# Fitting a minibinder to a Rickettsia TfoX/Sxy family protein

The surface covered on this target, a TfoX/Sxy family protein from Rickettsia, combines a glycine-rich strand with a hydrophobic patch bordered by helices. A 91-residue minibinder pairs its second strand with that strand and lays its second helix over the patch.

Target sequence: MFGGYGIYKGGVMIGIIKSNELYFKSDLSTYEYFQSFGSEPFVYQSKGKLVTLSYWKVLSEIMEDQELLGKWFKLALNAAINSQKKK

Starting binder: QRVIKIFLSLYPPLFSDVDPEEVERILLRLAKAGGSNIVVISLDRDEDGNLYAYVYLVKNGRIRRRRERISDDASEEEVNEIAEKLIEKLQ

Backbone model:
Amino acid sequence: MFGGYGIYKGGVMIGIIKSNELYFKSDLSTYEYFQSFGSEPFVYQSKGKLVTLSYWKVLSEIMEDQELLGKWFKLALNAAINSQKKK
Amino acid sequence: QRVIKIFLSLYPPLFSDVDPEEVERILLRLAKAGGSNIVVISLDRDEDGNLYAYVYLVKNGRIRRRRERISDDASEEEVNEIAEKLIEKLQ
Repeated sequence: MFGGYGIYKGGVMIGIIKSNELYFKSDLSTYEYFQSFGSEPFVYQSKGKLVTLSYWKVLSEIMEDQELLGKWFKLALNAAINSQKKK
Repeated sequence: QRVIKIFLSLYPPLFSDVDPEEVERILLRLAKAGGSNIVVISLDRDEDGNLYAYVYLVKNGRIRRRRERISDDASEEEVNEIAEKLIEKLQ
């Protein structure tokens, strides 16, 4: 359980908003791309432990670039869909 | 339409520090970047401690928001039902 806003498209959670920051869903095929911009995954503390989620911060340079934001959005949607297919 | 599960934090001293106006700003940028039919769900308390469920809908380049007061002891299922009702009202 964590605080913040859940962002959904097509019934899948594609991102979260916490502390006025947007984070997008990642998977094994996308996290290195997000990391190459200097982004980092969302980390929160639960019961004294640090928990890392597969949601990566959308940096201000990405938020301000409409084409790049659109690419990150599509990658996040695909990552979220693929995560539901994994069984 | 599939019910969206929400991840809850109901611990008031650690409640979300997200300003609704900033949420709308973020969602407007997503809409301009090609996002549509995006739903945002959150729980937040007002200054008097009243708990609300907020639902935002990004559709046709516009952002609409509704909220509904909820019981402090509402179950996850009850919150999901309220969120579904709010989504329907926003359609």

All structures and binding outcomes here are computed, not measured. Each round changes the running best and is compared with it.

## Round 1: I4V/L8F/P20L

Does I4V/L8F/P20L strengthen, weaken or preserve binding? It weakens it, by this prediction.

The shorter V4 loses target Y8, and F8 gives up a glancing contact with target F2. L20 only grazes target Y5, probably too little to compensate. The starting design stays.

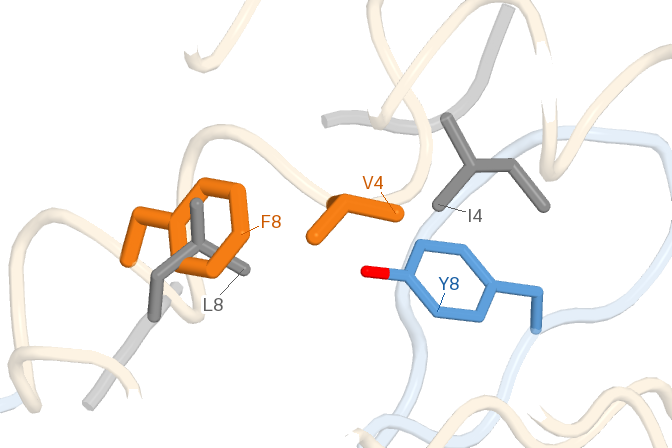
I4V and L8F near target Y8, with old side chains gray, new ones orange and target residues blue. Each close-up shows one of several predicted models, with close polar atoms joined by dashes; some don't hold up in repeat predictions, and the text doesn't count them.

## Round 2: L30T

Would L30T make a stronger or a weaker candidate? Stronger, the model suggests.

In the binder's second helix, leucine touches target L22, F24 and L69; threonine touches F24 and F73. Binder L27 also reaches target I7, so the smaller side chain may let the helix settle better. L30T is carried forward.

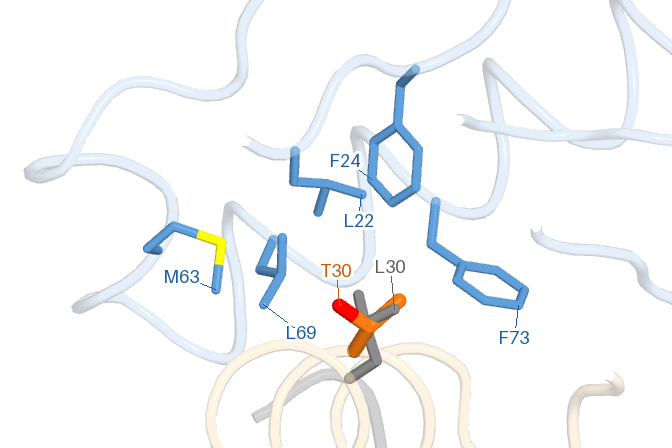
L30T among target L22, F24, M63, L69 and F73.

## Round 3: R2Q/P12E/P13E

Should you prioritize R2Q/P12E/P13E? Yes, predicted binding rises.

In the first helix, P13 only brushes target M1, whereas E13 rests against target Y44 and hydrogen-bonds through its backbone to K18. Q2 and E12 make little or no contact. Removing the prolines may free the helix to fit, though no change is isolated. All three are kept.

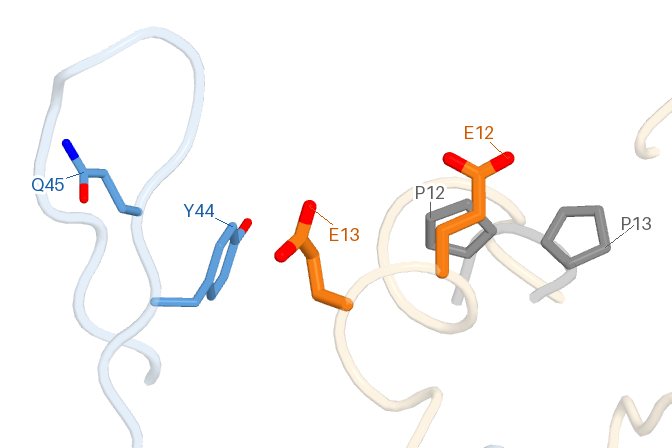
P12E and P13E with target Y44 and Q45.

## Round 4: Q1N/L10I/R29M

Does Q1N/L10I/R29M help or harm binding? Neither, really, as modelled.

Binder position 1 stays out of contact, and position 10 trades target M13 for L53. M29 loses arginine's hydrogen bond to target M63 but still lies against it, which may suffice. The running best stands.

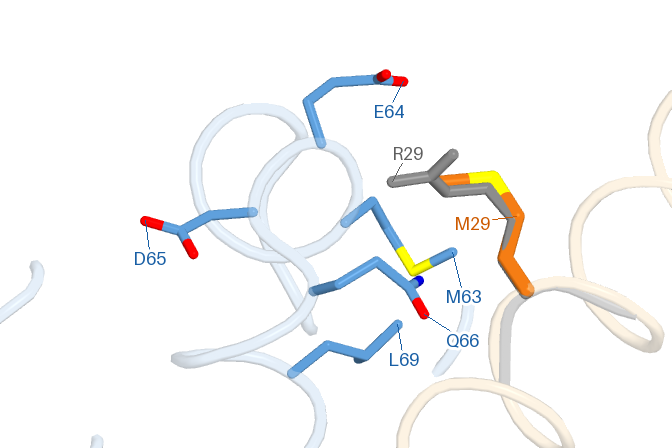
R29M beside target M63, E64 and Q66.

## Round 5: E13H/R29M/A33F

Would E13H/R29M/A33F be a gain or a loss? A large predicted loss.

H13 loses the backbone bond to target K18. F33 spreads from target L69 onto G70 and F73 but loses its backbone bond to Q66. Since R29M is tolerated in round 4, the histidine or the bulky phenylalanine seems the likelier cause. None is kept.

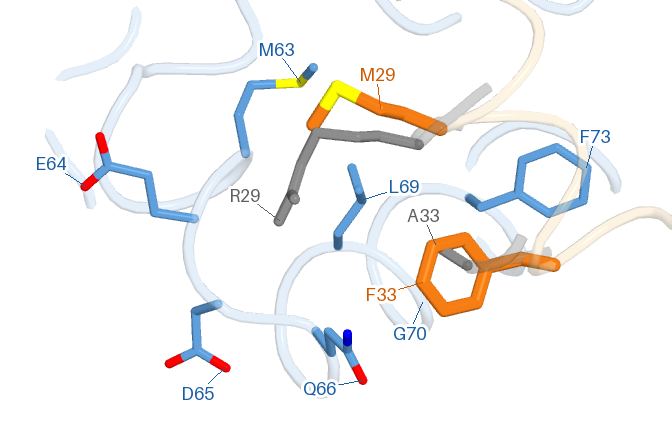
R29M and A33F with target M63, Q66, L69 and F73.

## Round 6: V3T/V39I/I41A

Is binding strengthened, weakened or preserved by V3T/V39I/I41A? Strengthened, by this estimate.

Binder positions 39 and 41 keep their strand pairing with target Y8 and G6, and position 3 still skims target G11. A41 actually gives up side-chain contact with target Y8, so the contacts do not explain the gain. All three join the running best.

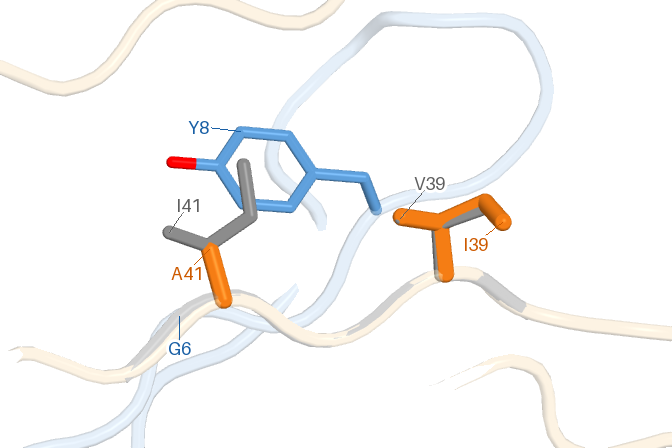
V39I and I41A opposite target G6 and Y8.

## Round 7: L10N/E13P/F15Q

Is L10N/E13P/F15Q a stronger or a weaker candidate? Weaker, in the prediction.

Polar N10 and Q15 give up packing against target M13 and F2/G3, respectively. P13, which cannot donate a backbone hydrogen bond, loses target K18 and Y44. Any of these losses around the first helix could matter, and the set is dropped.

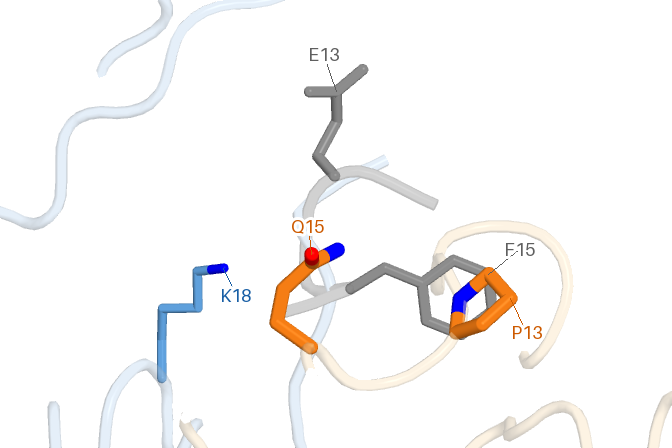
E13P and F15Q near target K18.

## Round 8: I26Y

Does I26Y deserve priority? No, predicted binding falls sharply.

Binder I26 nestles among target I17, N20, L22 and M63. Tyrosine keeps these, adding target E21 and a hydrogen bond to N20's backbone, but binder Y11 loses its packing with target Y5 and its bond to G6. The larger ring may lever the binder out of position. Isoleucine stays.

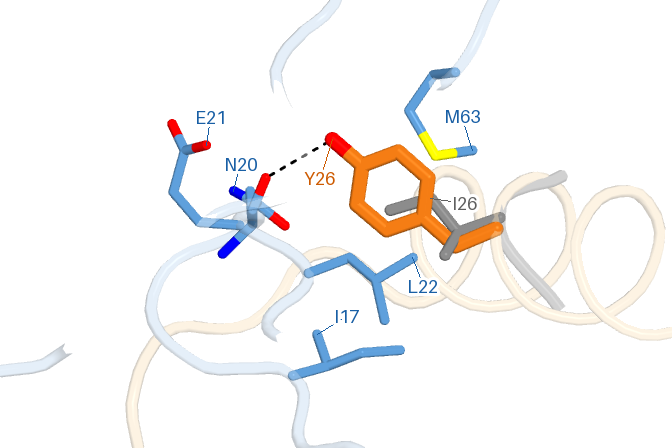
I26Y among target I17, N20, E21, L22 and M63.

## Round 9: F15L/R29V/N37M

Does F15L/R29V/N37M help or harm? It greatly harms predicted binding.

Beforehand, binder F15 covers target F2 and G3, while R29 and N37 hydrogen-bond to target M63 and K9, respectively. The variant cannot be placed reliably on the target, so its contacts offer no explanation. It is set aside.

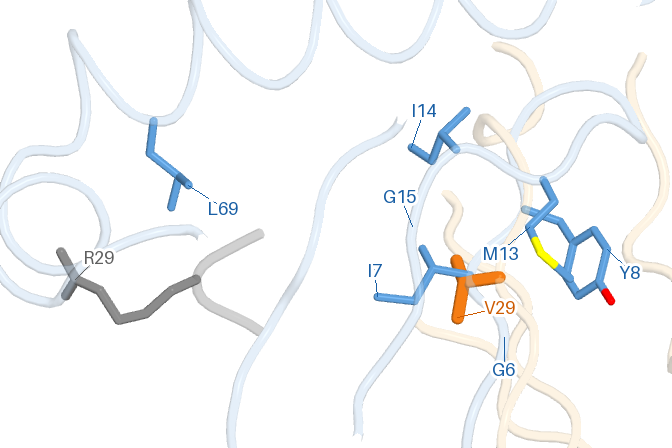
R29V overlaid on the earlier pose, with target I7, Y8, M13 and L69.

## Round 10: Y11F/F15L/N37K

Is Y11F/F15L/N37K a gain or a loss? Neither one, as computed.

Lacking a hydroxyl, F11 loses hydrogen bonds to target G6 and Y8 but still touches Y5, G6 and M13. L15 retains target G3, and K37 keeps the backbone bond to target K9. This suggests F15L alone does not explain round 9. The running best is unchanged.

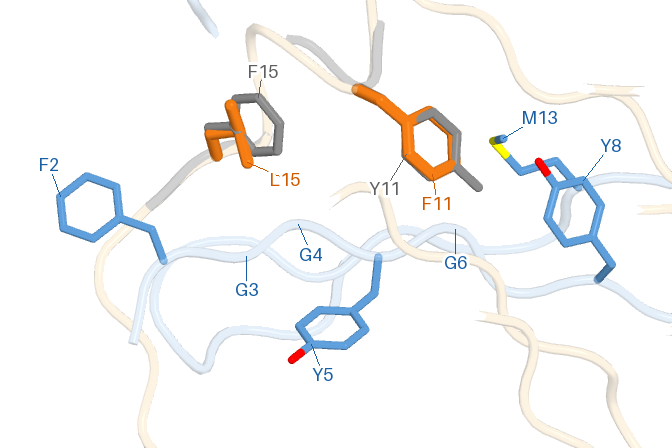
Y11F and F15L with target F2, G3, Y5, G6, Y8 and M13.

## Round 11: E13P/N37S/S42G

Will E13P/N37S/S42G strengthen, weaken or preserve binding? Weaken it greatly, by this estimate.

P13 again loses target K18 and Y44, and S37 keeps only its backbone bond to target K9. G42 loses serine's bond to target G4 and most contact with Y5; glycine may also loosen the strand. None carries forward.

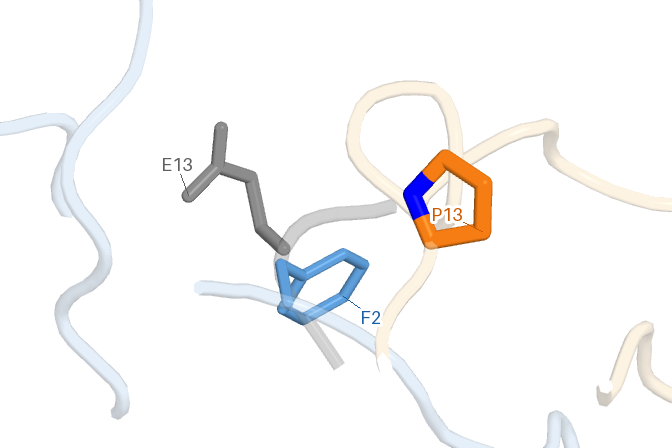
E13P with target F2.

## Round 12: E13F/S16A/V40A

Would E13F/S16A/V40A bind more strongly or more weakly? Far more weakly, the model suggests.

F13 has no lasting contact, A16 loses hydrogen bonds to target G3 and S19, and A40 no longer reaches target Y5. A new salt bridge from binder R29 to target E64 apparently cannot compensate. The changes are discarded.

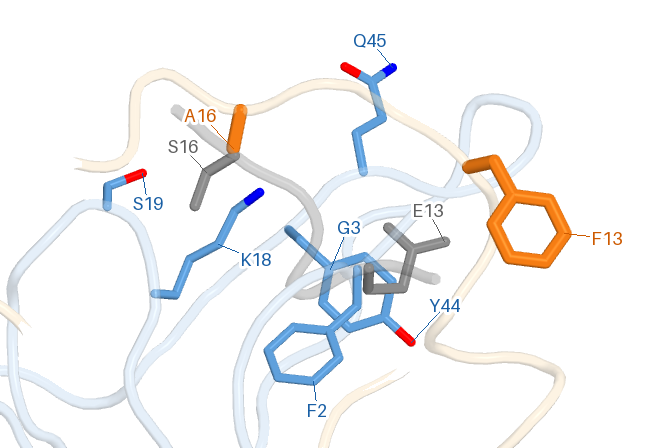
E13F and S16A with target G3, K18, S19 and Y44.

## Round 13: F15I/V40F/S42F

Should F15I/V40F/S42F move up your list? No, expected binding drops steeply.

I15 leaves target F2 and G3 for Y5, which both new phenylalanines also touch. F42 cannot make serine's bond to target G4, and binder I4 and K5 lose target Y8. Crowding around target Y5 is a plausible cause. The running best holds.

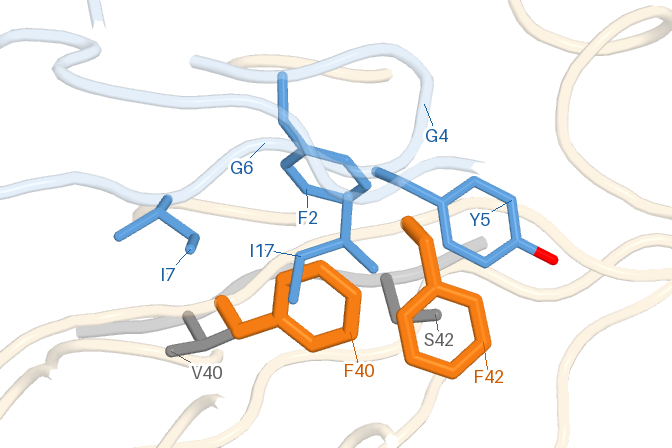
V40F and S42F near target G4, Y5, G6 and I17.

## Round 14: F15R/A41Q/Y56M

Plainly put, does F15R/A41Q/Y56M help or harm? It harms modelled binding.

Charged R15 only skims target F2 and G3, perhaps suiting them less than a hydrophobic residue does. Q41 adds contact with target Y8, which binder I4 and K5 lose, while M56, in the third strand, retains target Y5. Nothing is kept.

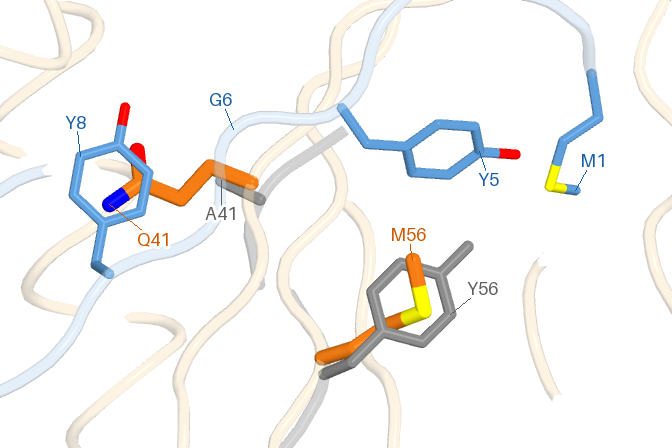
A41Q and Y56M with target M1, Y5, G6 and Y8.

## Round 15: S16A/V18R/S42A

Would S16A/V18R/S42A bring a gain or a loss? A large loss is predicted.

Binder positions 16 and 18 lose their backbone pairing with target G3 and M1, and A42 loses the hydroxyl bond to target G4. R18 gains a hydrogen bond to target Y5, seemingly a poor trade. The set is dropped.

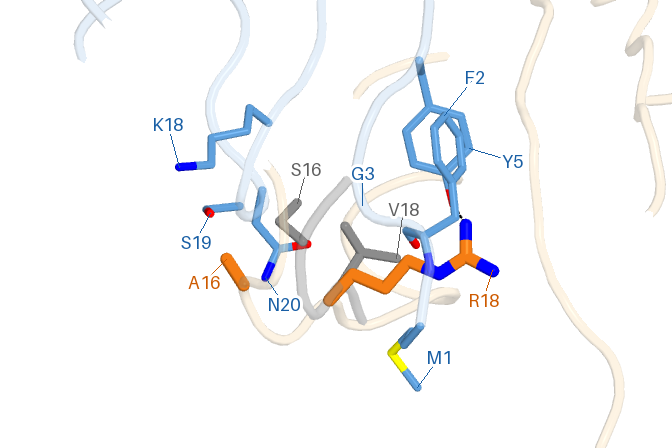
S16A and V18R near target M1, G3, Y5 and S19.

## Round 16: R29P/I38W/A41V

Does R29P/I38W/A41V strengthen, weaken or preserve binding? It weakens it greatly, by this prediction.

P29 loses the hydrogen bond to target M63. W38 adds target K9 and V41 adds target Y8, but the binder shifts, and its L10 and Y11 lose packing. Proline may distort the helix, or tryptophan may crowd the site. None is adopted.

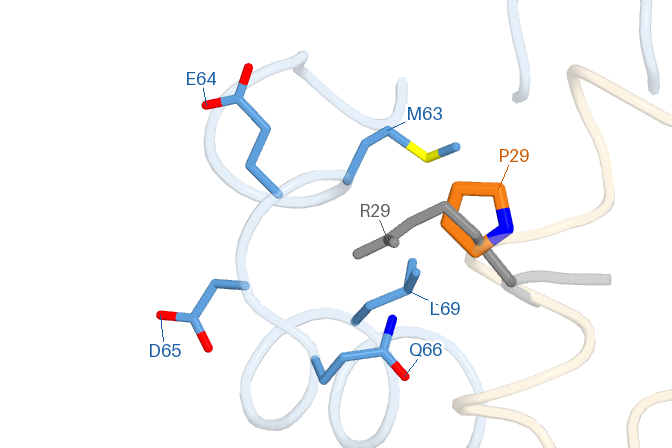
R29P beside target M63, E64, Q66 and L69.

## What this target wants

The overall best comes from round 6. It carries R2Q/V3T/P12E/P13E/L30T/V39I/I41A and is predicted to bind far better than the start.

Final binder: QQTIKIFLSLYEELFSDVDPEEVERILLRTAKAGGSNIIVASLDRDEDGNLYAYVYLVKNGRIRRRRERISDDASEEEVNEIAEKLIEKLQ

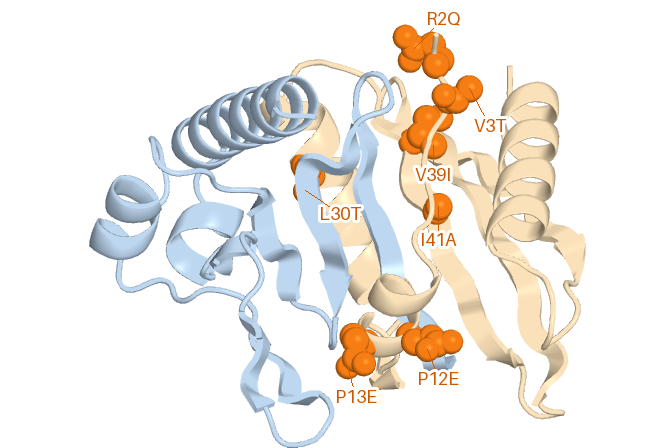
The final complex, with the target pale blue, the binder pale orange and side chains that differ from the start as orange spheres.

The predictions favor backbone pairing along target M1 to Y8, supplied by binder positions 16, 18, 39, 41, 43 and 45. Modest side chains suit this region: serines at 16 and 42 for hydrogen bonds, valines at 18 and 40 against target Y5, and alanine at 41.

Over the hydrophobic patch, they favor compact binder residues: I26, T30, A33 and I38. Around the first helix, they favor E13, an aromatic ring at 11 and hydrophobic side chains at 10, 14 and 15. Side-chain hydrogen bonds at binder positions 11, 29 and 37 appear dispensable.

They disfavor tyrosine at 26 and, less certainly, aromatic bulk at 33, 38, 40 or 42, proline at 13 or 29, polar residues at 15, and removing the serine at 16 or 42. Only positions 26 and 30 are tested alone, so the remaining preferences are inferred from contacts and combined changes.